The starting design is a nanobody modelled against an inducible metalloproteinase inhibitor-like protein from Centruroides, touching it with all three CDR loops and part of the framework.

Starting binder: DVQLVESGGGLVQPGGSLRLSCAASGRIFGILIWGWFRQAPGKAREFVVAIRGDGSTFDAVSLEGRFTISRDNAKNTVYLQINSLRPEDTAVYYCASKVVVYDDDSGRDIVKSYWGQGTLVTVSS

Target: MKLLIKSQLLLIFFVFIEGKPANVSVCSDPNEEFRLTGCEKQCSENIPEHCNGPRCMCKWDFARKGKKCVALKDCVRQFCTDPNAKFNSASGGERLCMSYGGIVYFDSFVPIPSCDCKPGYLHNCSLYNKCITEKECKNRMENPIKCF

Backbone model:
């Protein structure tokens, strides 16, 4: 009786593994995890390609780069496309150039990943991941743009 | 002035899902970032997830991807989808934002931080 019950439990677990697409639920990348729903982050421009599950997706602190999941810090080239920006995994704040050339500073609530503009550059209010020079910002006094 | 109001909290069973909303009202020239935070009884307030003006998101490591932020810019509203709820997710959930406003004293646009009053989520069997 006890031995037969244990054997049936082992068969149930074995059949359960083989009955499910076990290879589908076992992710090939160590930085992947099987999810029923949700989106995975992308190294390029942060729009997830796939938001439907169930499937293997990058773990939450990783992003898809080709066939692999890499840490967000390793997405630097694909995450920051502006040559005047540099990736900062723990950015504390940013300077924005506003419609008429005014500059505002804001801090994030916590340090978060960001494409920080290099010294001498400001974030463009209408194109958040664009970095413009301070001279370009001053020109807005004569040629204002629409923010937001 | 600007006000943030959360809604959607309540009692849920473990393994369930819940969607929180936070709406901003008032004279808003732009919202630079939304954040969700939570505070469990007797604990410090902790970061949950944020969404930036460009739509990029960042969530806390310990939450294992169970928390998803989204927004509707036309309604000045942010959402928090919480899946696979656990008893340890019991907390008051706060939305926060960095908002561009006109400052009467300086005559300029400035950035101010706003926090909602919180909405209680209770996860119990």
């Amino acid at each position: 009786m006890k031995l037969l019950i244990k054997s049936q439990l082992l068969l149930i677990f074995f059949v359960f593994i083989e009955g499910k697409p076990a290879n589908v639920s076992v992710c090939s990348d160590p930085n992947e995890e099987f999810r029923l729903t949700g989106c995975e982050k992308q190294c390029s421009e942060n729009i997830p390609e796939h938001c439907n599950g169930p499937r293997c997706m990058c773990k939450w602190d990783f992003a898809r780069k080709g066939k692999k999941c890499v840490a967000l810090k390793d997405c630097v080239r694909q995450f920051c496309t502006d040559p005047n920006a540099k990736f900062n995994s723990a950015s504390g704040g940013e300077r924005l150039c506003m419609s008429y050339g005014g500059i505002v500073y804001f801090d994030s609530f916590v340090p978060i990943p960001s494409c920080d503009c290099k010294p001498g550059y400001l974030h463009n209010c209408s194109l958040y991941n664009k970095c413009i020079t301070e001279k370009e910002c001053k020109n807005r006094m004569e040629n204002p743009i629409k923010c937001f | 002035d600007v006000q943030l109001v959360e809604s959607g909290g309540g009692l849920v069973q473990p393994g369930g899902s819940l969607r929180l909303s936070c709406a901003a009202s008032g004279r808003i020239f732009g919202i630079l970032i939304w954040g969700w935070f939570r505070q469990a009884p007797g604990k410090a307030r902790e970061f949950v997830v944020a969404i930036r003006g460009d739509g990029s998101t960042f969530d806390a490591v310990s939450l294992e991807g169970r928390f998803t932020i989204s927004r509707d810019n036309a309604k000045n509203t942010v959402y928090l989808q919480i899946n696979s709820l656990r008893p340890e997710d019991t907390a008051v959930y706060y939305c926060a934002s960095k908002v561009v406003v006109y400052d009467d004293d300086s005559g300029r646009d400035i950035v101010k931080s706003y926090w909602g009053q919180g909405t209680l989520v209770t996860v119990s069997s």

Numbering is sequential along each chain, and residues are the binder's unless marked as the target's. Ile33, Phe37, Ala96, Lys98 and Trp115 gather around target Phe109, while Arg52 and Lys98 form salt bridges with target Glu94 and Asp107, respectively. All structures and outcomes here come from computation, not measurement. Each variant is built on and compared with the parent sequence, the best so far; only improvements carry forward.

## Variant 1

Problem: Asp54 grazes target Tyr128, and Phe58 rests on target Ile112 and Pro113. What follows from aspartate 54 to asparagine and phenylalanine 58 to tyrosine?

Solution: Predicted binding is essentially unchanged. Asn54 hydrogen-bonds to the backbone of target Glu45, and Tyr58 keeps the old contacts, probably because the aromatic ring remains.

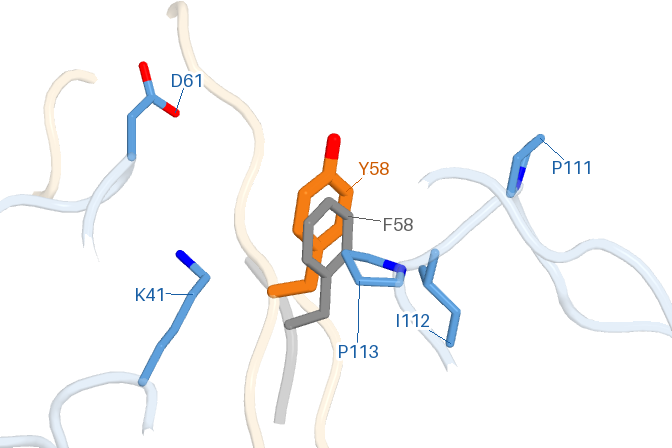
Phenylalanine 58 (gray) to tyrosine (orange), beside target Ile112 and Pro113 (blue). In every panel, a dashed line is a polar contact in that particular model; only those that persist from model to model count as bonds in the text.

## Variant 2

Problem: Asp109 brushes target Val104, while Val111 meets target Val104 and Phe106. How do aspartate 109 to threonine and valine 111 to isoleucine fare?

Solution: The predicted effect is strongly negative. No reliable pose emerges, so contacts cannot explain why.

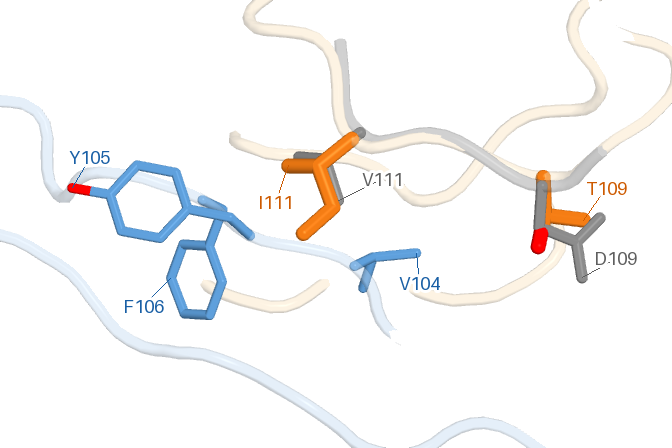
Aspartate 109 to threonine and valine 111 to isoleucine, overlaid on the parent's pose near target Val104 and Phe106.

## Variant 3

Problem: Phe29 skims target Phe148, Leu32 contacts target Leu96, Phe106 and Phe148, and Ser56 and Asp59 lack stable partners. What about phenylalanine 29 to leucine, leucine 32 to alanine, serine 56 to glycine and aspartate 59 to leucine?

Solution: They are predicted to diminish binding greatly, leaving the pose uncertain. Alanine may be too short for that hydrophobic patch.

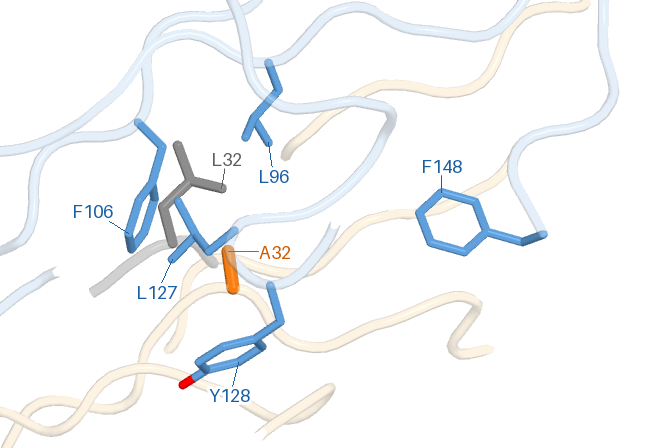
Leucine 32 to alanine, near target Leu96, Phe106 and Phe148.

## Variant 4

Problem: Phe58 lies against target Ile112 and Pro113; Ser113 has no lasting contact. Do phenylalanine 58 to tyrosine and serine 113 to leucine matter?

Solution: The predicted effect is neutral. Leu113 reaches target Phe109 as Trp115 leaves it, perhaps an even trade.

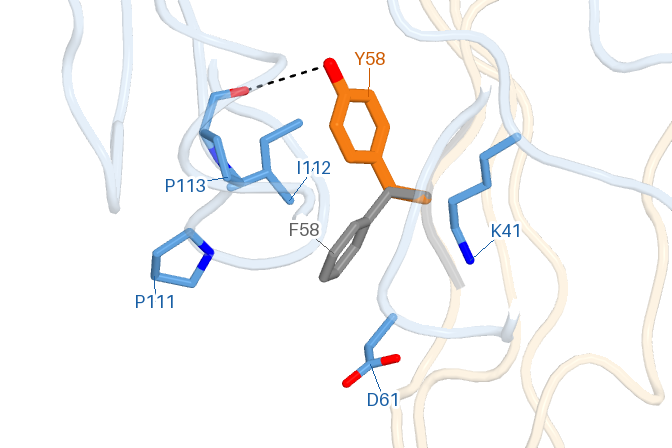
Phenylalanine 58 to tyrosine, near target Ile112.

## Variant 5

Problem: Leu32 sits on target Leu96, Phe106 and Phe148, and Asp109 grazes target Val104. What do leucine 32 to alanine and aspartate 109 to glutamine do?

Solution: Predicted binding diminishes sharply, with no dependable pose. Lost hydrophobic packing is again plausible, though Gln109 could contribute.

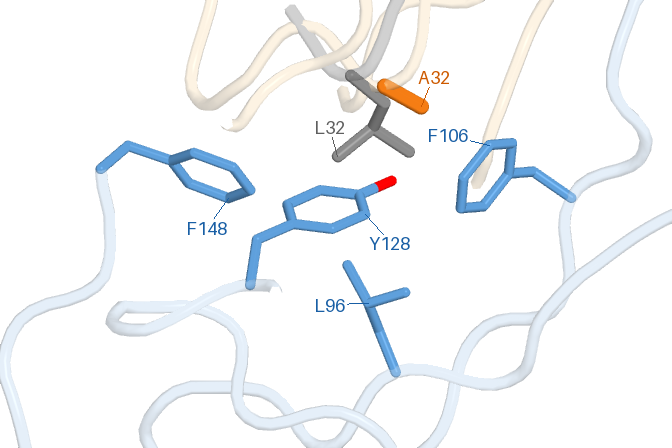
Leucine 32 to alanine, overlaid on the parent's pose near target Phe106 and Phe148.

## Variant 6

Problem: Ile33 contacts target Phe109, Phe58 meets target Ile112 and Pro113, and Asp54 and Asp109 make only glancing contact. What follows from isoleucine 33 to glycine, aspartate 54 to asparagine, phenylalanine 58 to proline and aspartate 109 to leucine?

Solution: The predicted effect is severely negative, and the binder cannot be placed reliably. Glycine and proline remove packing surface and may disturb the backbone.

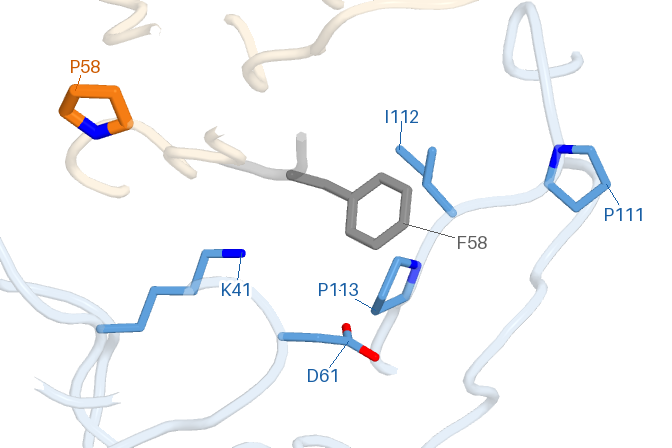
Phenylalanine 58 to proline, overlaid on the parent's pose near target Ile112 and Pro113.

## Variant 7

Problem: Ile33 leans on target Phe109; Ser56 lacks a regular partner. How do isoleucine 33 to proline and serine 56 to alanine fare?

Solution: The pair is predicted to diminish binding greatly. The pose is unresolved, but proline, lacking a backbone NH, might distort CDR1.

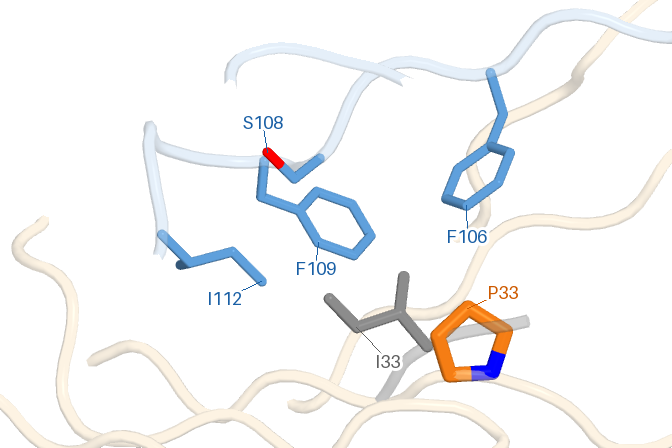
Isoleucine 33 to proline, overlaid on the parent's pose near target Phe109.

## Variant 8

Problem: Lys98 touches target Phe106 and Phe109 and pairs with target Asp107; Ser113 has no stable contact. What about lysine 98 to threonine and serine 113 to asparagine?

Solution: The predicted effect is negative. Thr98 retains only target Phe106. Asn113 hydrogen-bonds to the backbone of target Asp107, probably a poor substitute for the salt bridge.

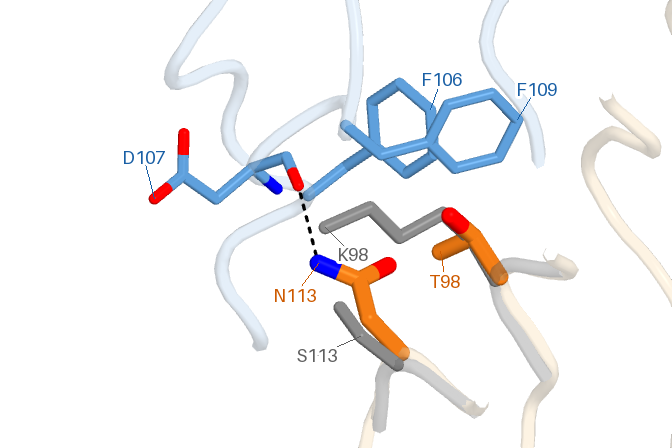
Lysine 98 to threonine and serine 113 to asparagine near target Asp107, with the parent overlaid on the new pose.

## Variant 9

Problem: Gly30 brushes target Phe148 and Asp109 target Val104; Asp59 and Ser113 lack steady partners. What comes of glycine 30 to arginine, aspartate 59 to serine, aspartate 109 to glutamate and serine 113 to asparagine?

Solution: Binding is predicted to diminish. Arg30 reaches target Phe148 and Glu109 hydrogen-bonds to target Ser99, but Val111 leaves target Phe106 and Trp115 leaves target Phe109, possibly outweighing those gains.

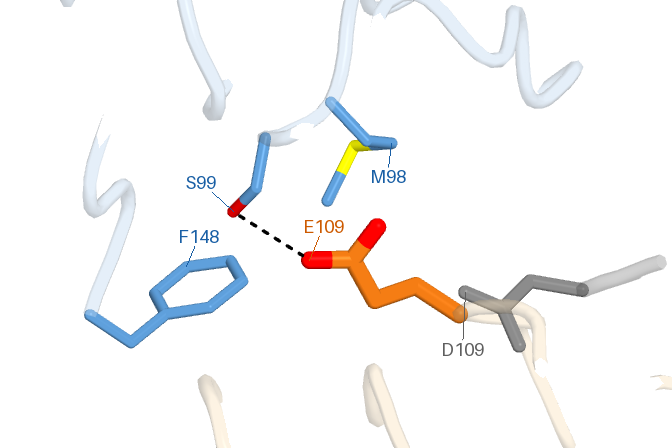
Aspartate 109 to glutamate, near target Met98 and Ser99.

## Variant 10

Problem: Gly53 and Asp54 skim target Tyr128, Phe58 meets target Ile112 and Pro113, and Ser113 lacks a partner. What about glycine 53 to arginine, aspartate 54 to asparagine, phenylalanine 58 to tyrosine and serine 113 to threonine?

Solution: Together they are predicted to boost binding, and all enter the parent sequence. Arg53 forms a salt bridge with target Glu94 and hydrogen-bonds to the backbone of target Asn124 and Cys125. Since Asn54 with Tyr58 was neutral, arginine's reach and charge may help, though Thr113 could also contribute.

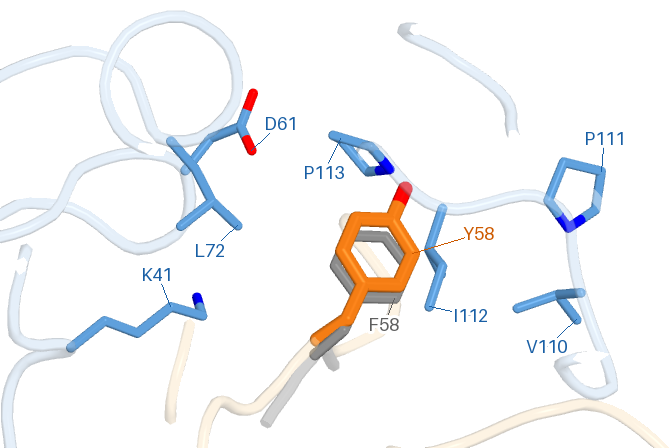
Phenylalanine 58 to tyrosine, near target Val110, Ile112 and Pro113.

## Variant 11

Problem: Arg52 now hydrogen-bonds to target Pro113 and Tyr128, Asn54 meets target Tyr128, Asp59 pairs with target Lys41, and Phe29 grazes target Phe148. How do phenylalanine 29 to serine, arginine 52 to alanine, asparagine 54 to arginine and aspartate 59 to methionine fare?

Solution: Their predicted effect is negative. Ala52 and Arg54 still touch target Tyr128, but those hydrogen bonds and the salt bridges to target Lys41 and Glu94 disappear, a likely cost.

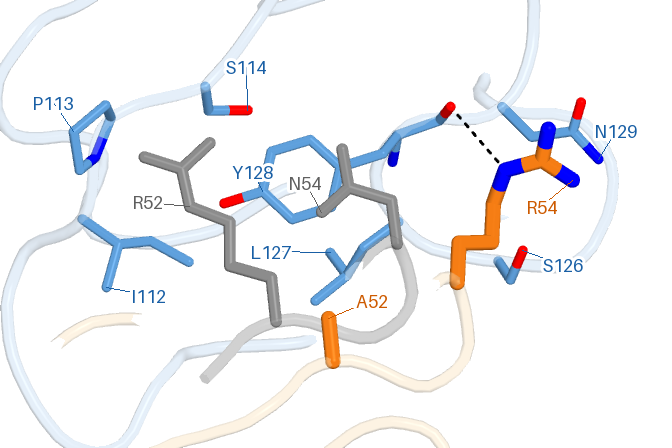
Arginine 52 to alanine and asparagine 54 to arginine, near target Tyr128.

## Variant 12

Problem: Leu32 contacts target Phe106 and Phe148, Asp59 pairs with target Lys41, and Gly35 and Ser56 only brush the target. What follows from leucine 32 to serine, glycine 35 to proline, serine 56 to glycine and aspartate 59 to histidine?

Solution: Predicted binding diminishes steeply. Pro35 reaches target Phe109 and His59 target Trp60, but the Lys41 salt bridge goes, and small, polar Ser32 probably leaves the hydrophobic patch poorly covered.

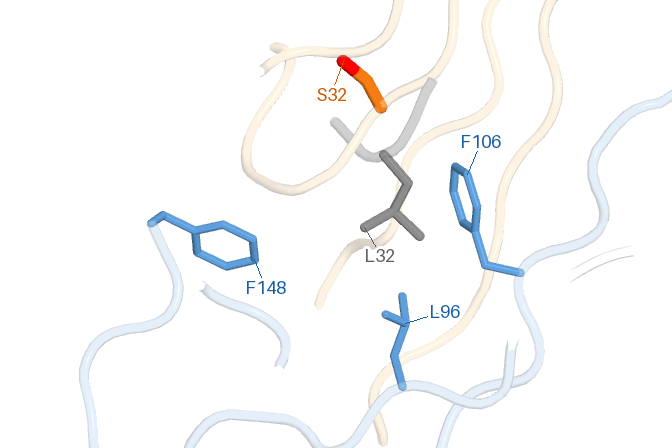
Leucine 32 to serine, near target Phe106 and Phe148.

## Variant 13

Problem: Leu32 rests on target Phe106 and Phe148, and Arg52 hydrogen-bonds to target Pro113 and Tyr128. What do leucine 32 to tyrosine and arginine 52 to methionine do?

Solution: A strongly negative effect is predicted. Tyr32 gains contacts, including target Leu96, but Met52 drops the hydrogen bonds and Arg53 loses its bridge to target Glu94. Extra packing apparently cannot compensate.

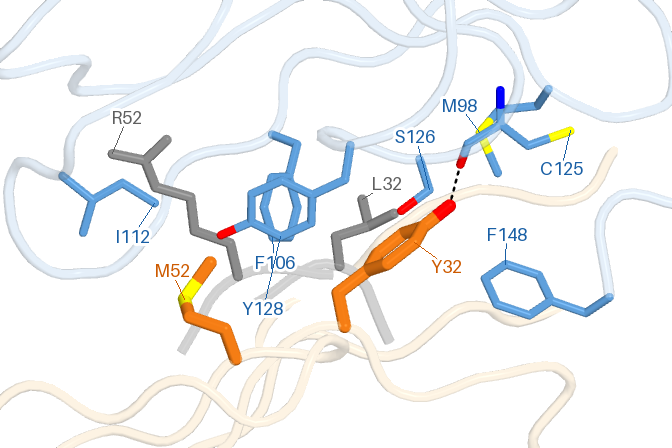
Leucine 32 to tyrosine and arginine 52 to methionine, near target Phe106 and Tyr128.

## Variant 14

Problem: Leu32 meets target Phe106 and Phe148, Gly55 skims target Ile47, and Ala96 contacts target Phe109, which Gly35 grazes. What about leucine 32 to arginine, glycine 35 to histidine, glycine 55 to serine and alanine 96 to valine?

Solution: They are predicted to diminish binding greatly. Arg32 takes target Glu94 from Arg53, while His35 and Val96 touch target Phe109 and Ile33 loses it, suggesting crowding.

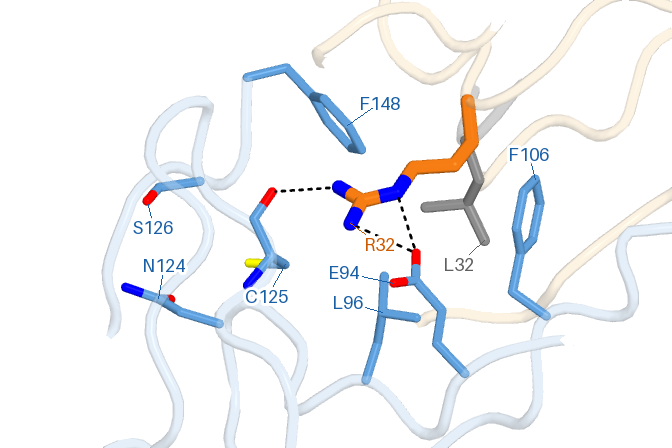
Leucine 32 to arginine, near target Glu94 and Phe106.

## Variant 15

Problem: Gly30 brushes target Phe148; Lys112 has no lasting contact. How do glycine 30 to threonine and lysine 112 to histidine fare?

Solution: The predicted effect is positive, and both join the parent sequence. Thr30 settles against target Phe148, plausibly supplying surface that glycine lacks, and Asn54 gains a hydrogen bond to target Asn46. His112 finds no stable partner but might act indirectly.

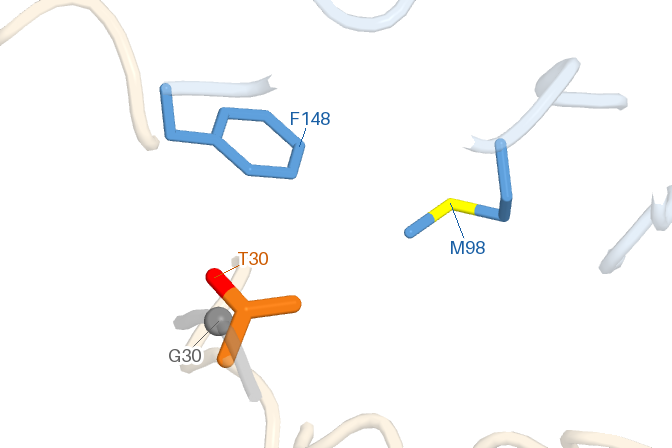
Glycine 30 to threonine, near target Met98 and Phe148.

## Variant 16

Problem: Ile33 contacts target Phe106 and Phe109, and Asn54 meets target Asn46 and Tyr128. What comes of isoleucine 33 to tyrosine and asparagine 54 to arginine?

Solution: Predicted binding diminishes sharply. Arg54 pairs with target Glu45 and Glu94, but Arg53 loses its salt bridge, Arg52 leaves target Tyr128, and Tyr33 misses target Phe106. The new contacts seem to displace more useful ones.

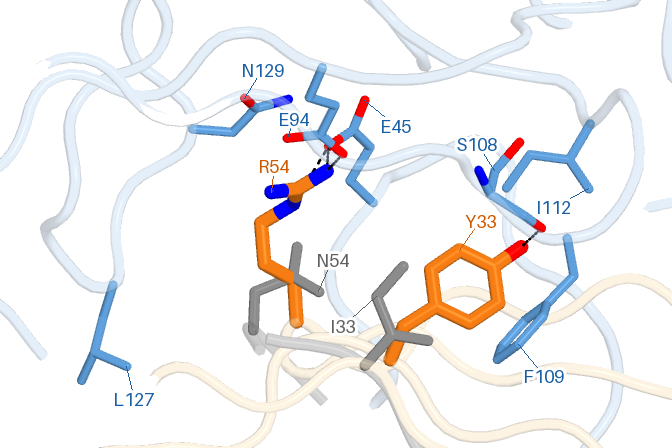
Isoleucine 33 to tyrosine and asparagine 54 to arginine, near target Glu45, Glu94 and Phe109.

## Variant 17

Problem: Gly35 and Ala96 border target Phe109, Arg52 hydrogen-bonds to target Tyr128, and Tyr58 covers target Ser108, Val110 and Ile112. What about glycine 35 to aspartate, arginine 52 to leucine, tyrosine 58 to tryptophan and alanine 96 to tyrosine?

Solution: The predicted effect is heavily negative, with no trustworthy pose. Added charge and bulk may shut out target Phe109.

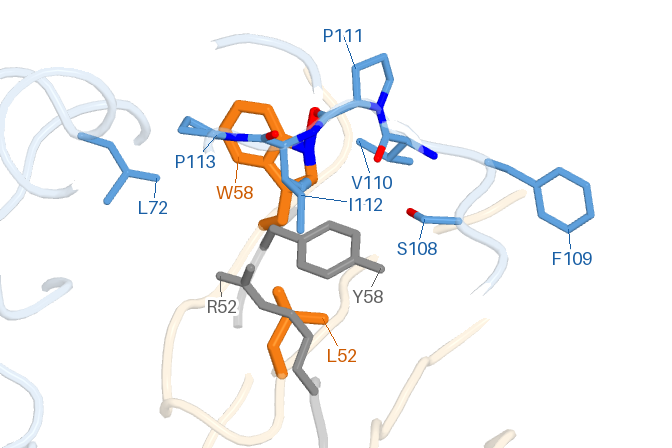
Arginine 52 to leucine and tyrosine 58 to tryptophan, near target Val110 and Ile112.

## Variant 18

Problem: Ile33 and Ala96 share target Phe109, and Ile33 also meets target Phe106. What do isoleucine 33 to phenylalanine and alanine 96 to methionine do?

Solution: Binding is predicted to diminish greatly. Met96 keeps target Phe109, but Phe33 loses it and Asn54 leaves target Asn46. The larger side chains probably push the binder out of position.

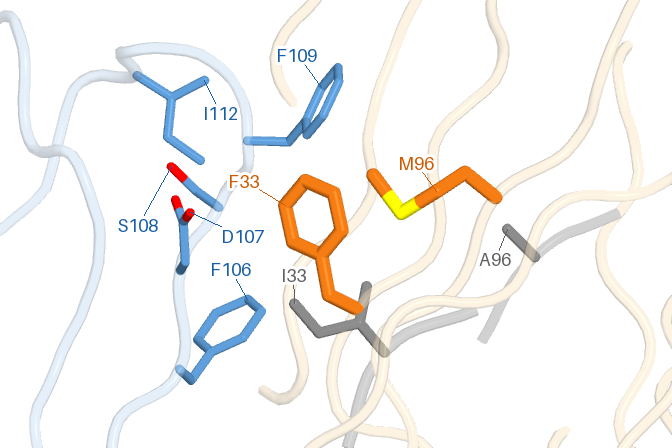
Isoleucine 33 to phenylalanine and alanine 96 to methionine, near target Phe106 and Phe109.

## What the predictions favor

Variant 15 is best overall, with far better predicted binding than the start. It carries Thr30, Arg53, Asn54, Tyr58, His112 and Thr113.

Final binder: DVQLVESGGGLVQPGGSLRLSCAASGRIFTILIWGWFRQAPGKAREFVVAIRRNGSTYDAVSLEGRFTISRDNAKNTVYLQINSLRPEDTAVYYCASKVVVYDDDSGRDIVHTYWGQGTLVTVSS

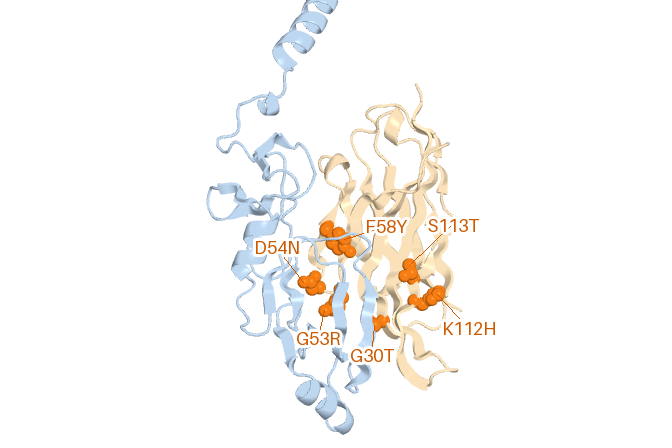
The final complex, with the target pale blue, the binder pale orange and mutated side chains as orange spheres.

Because mutations came in groups, individual preferences are inferences. The predictions favor a snug hydrophobic pocket of Ile33, Phe37, Phe47 and Ala96 around target Phe109. Medium aliphatic side chains, Leu32 and Val111, suit target Phe106, with Thr30 beside target Phe148 and phenylalanine or tyrosine at position 58 over target Ile112.

They also favor long, positive side chains: Lys98 for target Asp107, Arg53 for target Glu94 and Arg52 for target Tyr128, alongside neutral, polar Asn54 for target Asn46. They argue against shrinking or enlarging Leu32 and Ile33, adding bulk at positions 35 and 96, placing prolines in the interface, and introducing arginines that compete with Arg53.